Target, SsrA-binding protein from Leptospiraceae: MANKKEEPGHSPLVNKKAKFNFELVSFIEAGIVLSGSEVKSLREKKGNLTDAFAKIKNGEVFLENFSITPYKNGGYVNHPEIRPRKLLLHKKEIEKLERQVKEKGLVLVATKVYFKNNLRVKVEIAVGKPKKIHDKRDDMQKKDAQQEIARALKSSNRYE

Starting binder, an 87-residue minibinder: DEEEEEEEAEEQEERGDPEDEEEFQRIAQRLFKRLMRRINRVDRRAEEAPDPRDRRLQERYRRRKRRLYRRFLRRMQRLRRRLARNQ

Here is the predicted structure of the unmutated complex.
């Protein structure tokens, strides 16, 4: 019997709202400083990136609004659900991001969080431009058309 | 807070519905720059608080940053919808 399977914690936590709201033009993988209870909660996929963004302060990058559910079986040490979390990037990477954000007024968002090699937690961050109206309308028109087709199928005698 | 009132007045003066994609992009970028100014101001107040280890106060500052970011996203979406209707 074939039993090669990916572990449940292998798939990333994805910030789907980031791609819906922004055109993402630059991607960087960063480390993140976490407590042990936060890592355990993330292995259970108990994190939320929906409102997460990154900011640069004093040459350091912090991930804001990344929610990690407190770990109920974490013993005597646990974490606040939201707190600023330091991201680990090379200094030159931080300087480049700071220029892009400051000079062009672009947003810096977290797009996904994952375990690299089933070991270290990494965060993918991106520089985001507001998404063009045409791109968003195309997605909505495709979704609406699919809903319209489904409704038509339900109202016909060929509903299967 | 006089700074927050001044920033809101600036947003209202830039409130006009965008007429094309380029104008929308410029407005959205200005809204983001103002968001980051507001976020940084909240962080400065949190650092300057009389008791920076007061967990309830620090949690209120974190929630304010979340609300600011969500408001920015909602306003950007509203402007985008209005441009779409005018096209």
């Amino acid at each position: 019997m074939a039993n090669k399977k990916e572990e449940p914690g292998h798939s990333p936590l994805v910030n789907k709202k980031a791609k819906f709201n922004f055109e993402l033009v630059s991607f960087i993988e960063a480390g993140i400083v976490l407590s042990g209870s936060e890592v355990k909660s993330l292995r259970e996929k108990k994190g939320n990136l929906t409102d997460a963004f990154a900011k640069i302060k004093n040459g350091e990058v912090f991930l804001e609004n990344f929610s990690i559910t407190p770990y109920k079986n974490g013993g005597y040490v646990n974490h606040p659900e939201i707190r600023p979390r330091k991201l680990l990037l090379h200094k030159k990477e931080i300087e480049k991001l700071e220029r892009q954000v400051k000079e062009k007024g672009l947003v810096l968002v977290a797009t996904k969080v994952y375990f690299k090699n089933n070991l270290r937690v990494k965060v993918e961050i991106a520089v985001g431009k507001p998404k063009k109206i045409h791109d968003k309308r195309d997605d909505m028109q495709k979704k609406d058309a699919q809903q319209e087709i489904a409704r038509a199928l339900k109202s016909s005698n060929r509903y299967e | 807070d006089e700074e927050e009132e001044e920033e809101e007045a600036e947003e209202q003066e830039e409130r006009g519905d965008p007429e094309d994609e380029e104008e929308f992009q410029r407005i959205a970028q200005r809204l983001f720059k103002r968001l980051m100014r507001r976020i940084n101001r909240v962080d400065r107040r949190a650092e300057e608080a009389p008791d920076p280890r007061d967990r309830r106060l620090q949690e209120r500052y974190r929630r304010r940053k979340r609300r600011l970011y969500r408001r920015f996203l909602r306003r950007m979406q509203r402007l985008r919808r209005r441009l779409a209707r005018n096209q």

The binder's second and third helices lie across target strands and loops. The site offers nonpolar side chains (Phe22, Phe53, Val107, Pro130, Ile133) among charged ones (Asp51, Lys55, Lys57, Glu64). Nothing here is measured: all structures and effects on binding are computed. Every swap is made in the binder, and each design is compared with the baseline, the best so far.

## Design 1

Problem: Comment on whether combining p.Asn40Trp, p.Arg70Lys and p.Gln77Tyr favours or disfavours binding.

Solution: It strongly disfavours predicted binding. Asn40 (helix 2) and Gln77 (helix 3) hydrogen-bond to the target's Lys55 and Asn21, respectively; their aromatic replacements find no lasting partner. Lys70 keeps the salt bridge to target Asp51. The lost bonds are plausible causes, though no swap is tested alone.

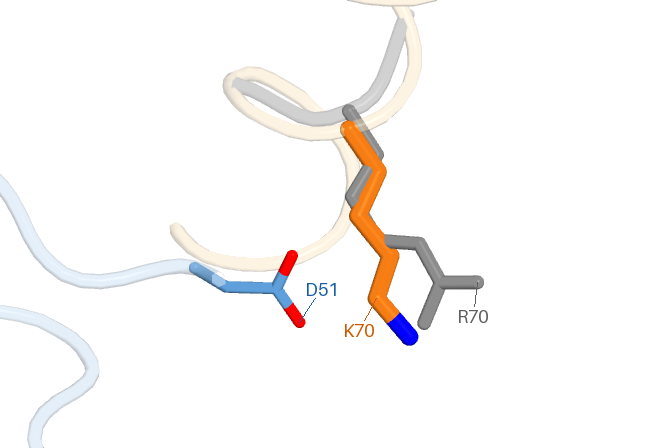
The p.Arg70Lys swap beside target Asp51, with the old side chain gray, the new one orange and target residues blue. Dashes in these pictures mark polar contacts in a single prediction; a bond that most other predictions lack is treated as absent in the text.

## Design 2

Problem: Might the p.Leu73Phe variant be expected to bind more poorly?

Solution: Yes, much poorer binding is expected. Leu73, in helix 3, rests against target Phe22, whereas the variant cannot be placed reliably. A rigid ring may be too bulky here.

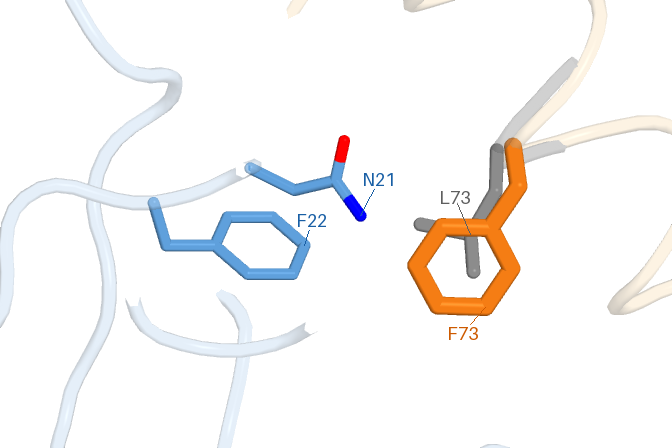
The p.Leu73Phe swap, overlaid on the baseline pose, near target Asn21 and Phe22.

## Design 3

Problem: Does p.Glu21His weaken or strengthen the association?

Solution: It weakens the predicted association greatly. Glu21, in helix 2, lies against target Lys132 and hydrogen-bonds to the backbone of Ile133. With histidine, no dependable arrangement emerges, perhaps because this lysine-rich loop prefers an acid.

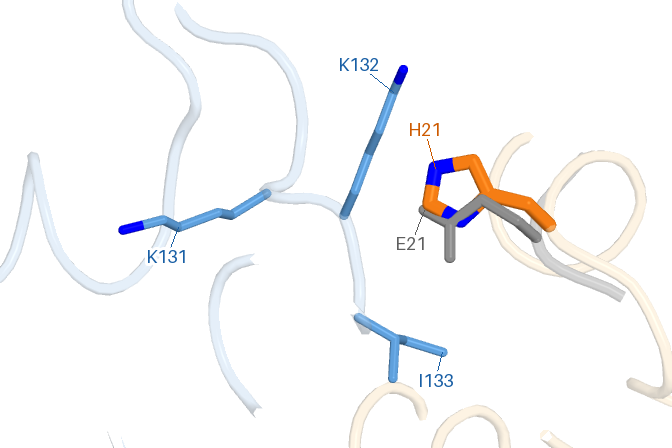
The p.Glu21His swap, overlaid on the baseline pose, near target Lys131, Lys132 and Ile133.

## Design 4

Problem: Does p.Phe32Leu leave binding intact?

Solution: Yes, predicted binding is essentially untouched. In helix 2, Phe32 meets target Gly105, Leu106 and Val107, and leucine retains the latter two. The ring appears dispensable, but the baseline stays unchanged.

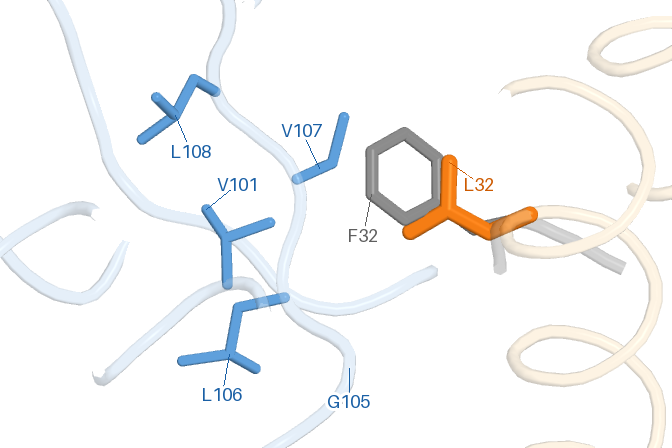
The p.Phe32Leu swap beside target Gly105, Leu106 and Val107.

## Design 5

Problem: Comment on whether p.Lys65His favours or disfavours binding.

Solution: It heavily disfavours modelled binding. Lys65 reaches from helix 3 to form a salt bridge with target Glu64. Histidine, shorter and mostly uncharged, probably cannot replace it, and the variant's position becomes uncertain.

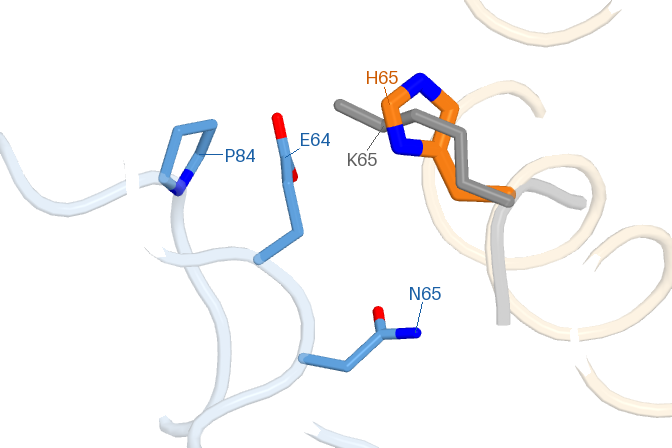
The p.Lys65His swap, overlaid on the baseline pose, near target Glu64, Asn65 and Pro84.

## Design 6

Problem: Should we expect poorer binding from p.Lys33Leu?

Solution: Yes, it should bind less well. Lys33, in helix 2, only grazes target Lys102 and Gly105; leucine similarly brushes Val101 and Gly105. Such faint contacts do not explain the decline.

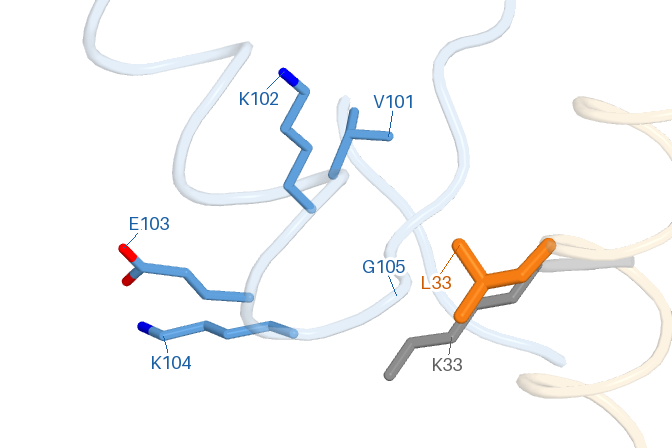
The p.Lys33Leu swap near target Val101, Lys102 and Gly105.

## Design 7

Problem: Does p.Phe32Met weaken or strengthen the association?

Solution: It strengthens the predicted association. Methionine gives up target Gly105, keeps Leu106 and Val107, and adds Phe22, Lys129 and Pro130. Its long, flexible chain seems to fit this patch better than phenylalanine or branched leucine. Met32 enters the baseline.

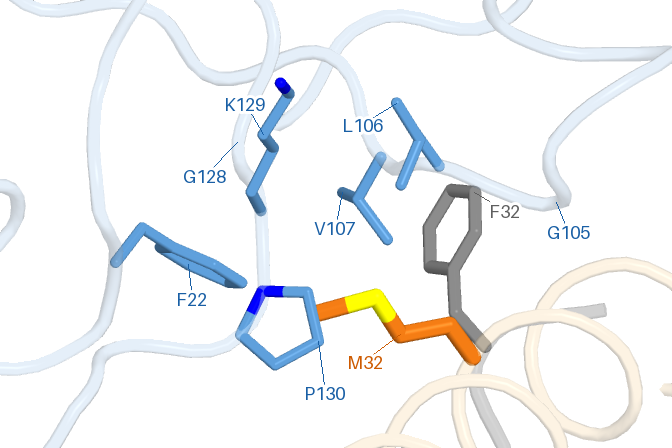
The p.Phe32Met swap among target Phe22, Leu106, Val107, Lys129 and Pro130.

## Design 8

Problem: Do p.Gln29Met, p.Tyr69His and p.Leu73Phe together leave binding intact?

Solution: No, they severely impair predicted binding, leaving no trustworthy placement. In the baseline, Gln29 (helix 2) skims target Lys104 and Gly105, Tyr69 (helix 3) covers Asp51 and Phe53, and Leu73 meets Asn21 and Phe22. Phe73 was damaging alone and may suffice to explain this, so the other swaps cannot be judged.

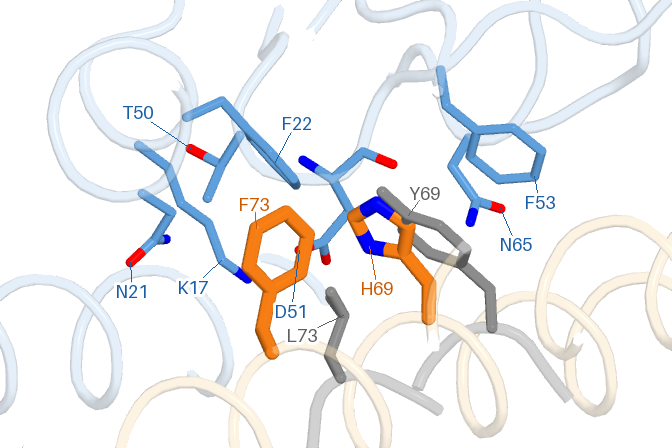
The p.Tyr69His and p.Leu73Phe swaps near target Asn21, Phe22, Asp51 and Phe53.

## Design 9

Problem: Comment on the joint effect of p.Gln25Lys, p.Asn40Gln and p.Arg70Thr on binding.

Solution: They sharply disfavour computed binding, and the variant has no convincing fit. The original residues touch target Pro130, hydrogen-bond to Lys55 and pair with Asp51, respectively. Threonine cannot make that salt bridge, and Lys25 puts positive charge near target lysines, but the blame cannot be apportioned.

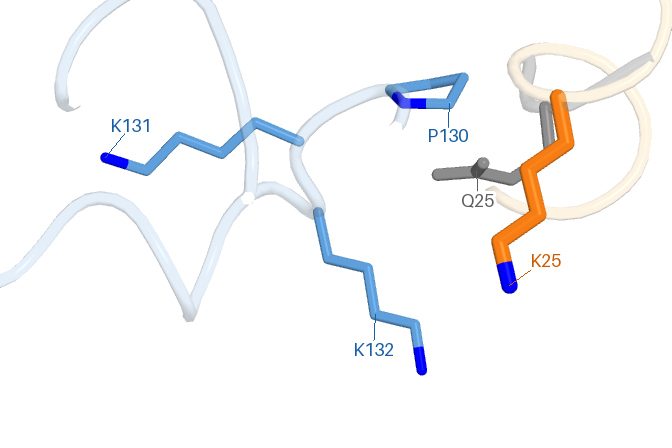
The p.Gln25Lys swap, overlaid on the baseline pose, near target Pro130, Lys131 and Lys132.

## Design 10

Problem: Might the p.Glu21Val variant bind more poorly?

Solution: Yes, far poorer binding is expected. Glu21 leans on target Lys132, while the valine variant cannot be positioned with confidence. Like histidine, valine removes the negative charge, which may be what matters.

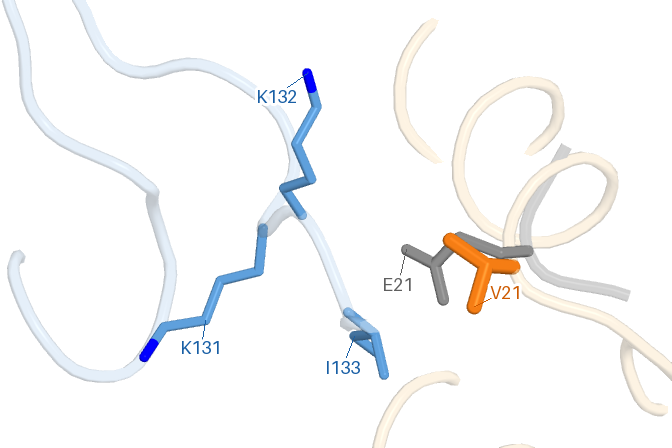
The p.Glu21Val swap near target Lys131, Lys132 and Ile133.

## Design 11

Problem: Does p.Arg80Ser weaken or strengthen the association?

Solution: It weakens it, by prediction. Arg80, late in helix 3, lies against target Lys136 despite their like charges; serine scarcely reaches Lys131. The lost packing apparently outweighs any relief from repulsion.

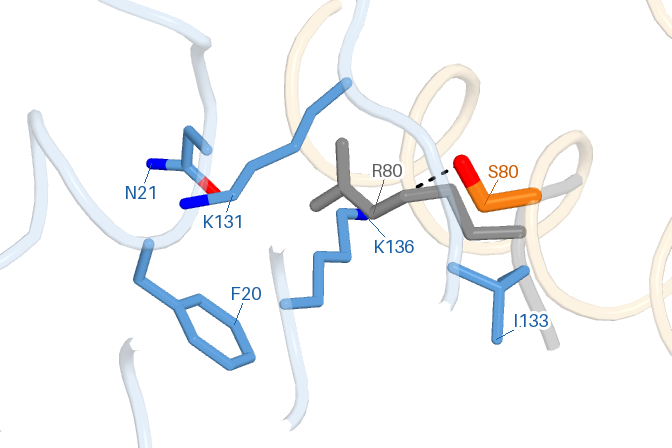
The p.Arg80Ser swap near target Lys131, Ile133 and Lys136.

## Design 12

Problem: Does p.Glu21Asp leave binding intact?

Solution: Yes, modelled binding is about the same. Aspartate keeps the contact with target Lys132, adds Ile133 and restores the backbone hydrogen bond there, which Glu21 lacks in the current baseline. Either acid seems to serve, and the baseline keeps Glu21.

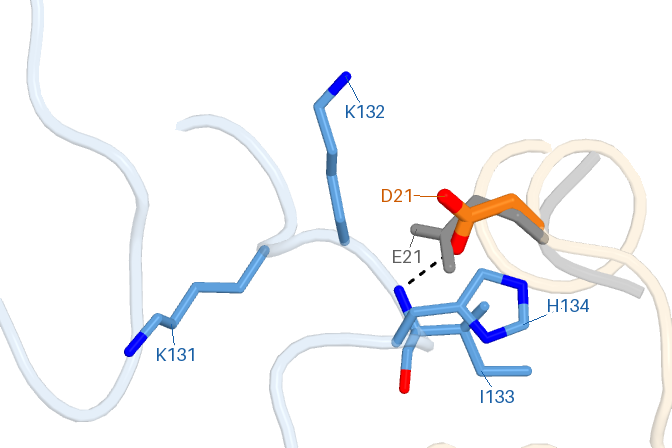
The p.Glu21Asp swap beside target Lys132 and Ile133.

## Design 13

Problem: Comment on whether combining p.Glu21Asp, p.Arg62Trp and p.Tyr69Phe favours or disfavours binding.

Solution: It favours predicted binding. In helix 3, Trp62 gives up arginine's hydrogen bond to the backbone of target Ile82, but extends its packing from Ile82 and Arg83 to Pro80 and Pro84. Broad rings generally stack well on prolines. Phe69 covers target Asp51 and Phe53 as tyrosine does, and Asp21 again bonds to the Ile133 backbone. Since Asp21 alone is neutral, the helix 3 swaps probably contribute, though neither is isolated. All three join the baseline.

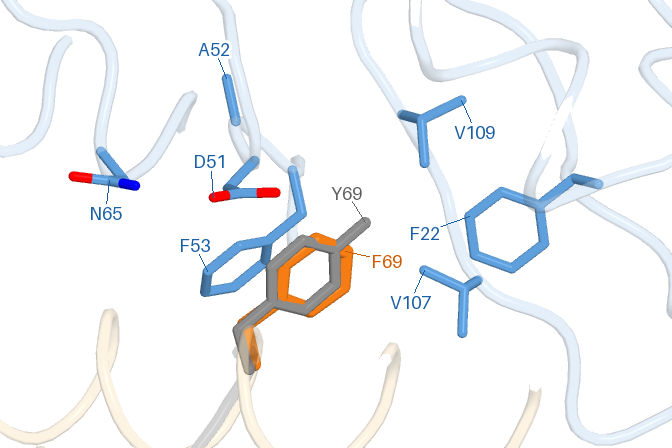
The p.Tyr69Phe swap beside target Asp51 and Phe53.

## Design 14

Problem: Might p.Asn40Asp be expected to make binding poorer?

Solution: No; binding should be similar. The hydrogen bond to target Lys55 becomes a salt bridge. The charge may add little because the binder's Asp43 already pairs with that lysine. Asn40 stays.

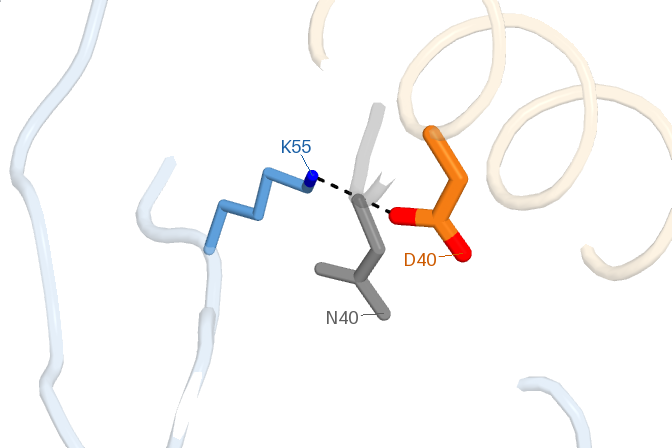
The p.Asn40Asp swap beside target Lys55.

## Design 15

Problem: Do p.Glu10Asp, p.Glu59Gln and p.Arg66Phe together weaken or strengthen the association?

Solution: They weaken the computed association. Position 10, in helix 1, has no lasting target contact with either acid, and position 59, in helix 3, just brushes target Pro80 either way. Phe66 keeps arginine's contact with target Asn65 and adds Asp51, while the binder's Gln29 loses a hydrogen bond to the target's Lys104 backbone. An acidic neighbour may suit arginine better than a ring, but the swaps are not separated.

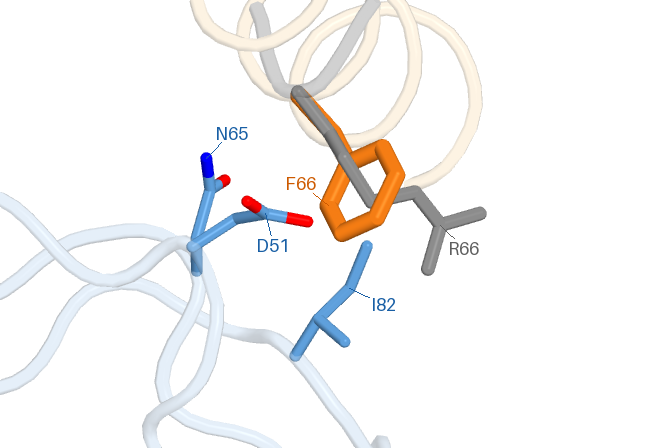
The p.Arg66Phe swap near target Asp51, Asn65 and Ile82.

## The overall best

Design 13 carries p.Glu21Asp, p.Phe32Met, p.Arg62Trp and p.Tyr69Phe. It is predicted to bind far better than the starting binder, with a confidently modelled interface.

Its sequence: DEEEEEEEAEEQEERGDPEDDEEFQRIAQRLMKRLMRRINRVDRRAEEAPDPRDRRLQERYWRRKRRLFRRFLRRMQRLRRRLARNQ

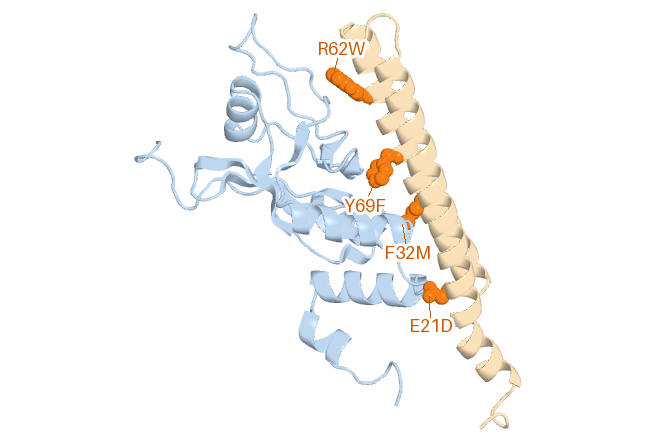
The whole final complex, with the target pale blue, the binder pale orange and side chains that differ from the start as orange spheres.

## What this target wants

The predictions favour well-fitted nonpolar side chains: methionine at binder position 32 against target Phe22, Val107 and Pro130, and leucine at 73 against Phe22. Tryptophan at 62, on the target's Pro80–Pro84 loop, and phenylalanine at 69, over Phe53, are favoured as part of a combination.

Around these, they favour an acid at binder position 21 beside target Lys132, lysine at 65 for Glu64, asparagine or aspartate at 40 for Lys55, and a long arginine at 80. The best design also keeps Asp43, Glu47, Arg70 and Gln77, paired respectively with the target's Lys55, Lys57, Asp51 and Asn21.

The swaps to avoid, by prediction, are histidine or valine at 21, leucine at 33, histidine at 65, phenylalanine at 73 and serine at 80. Aromatic rings at 40, 66 and 77 are also suspect, though they appear only alongside other swaps.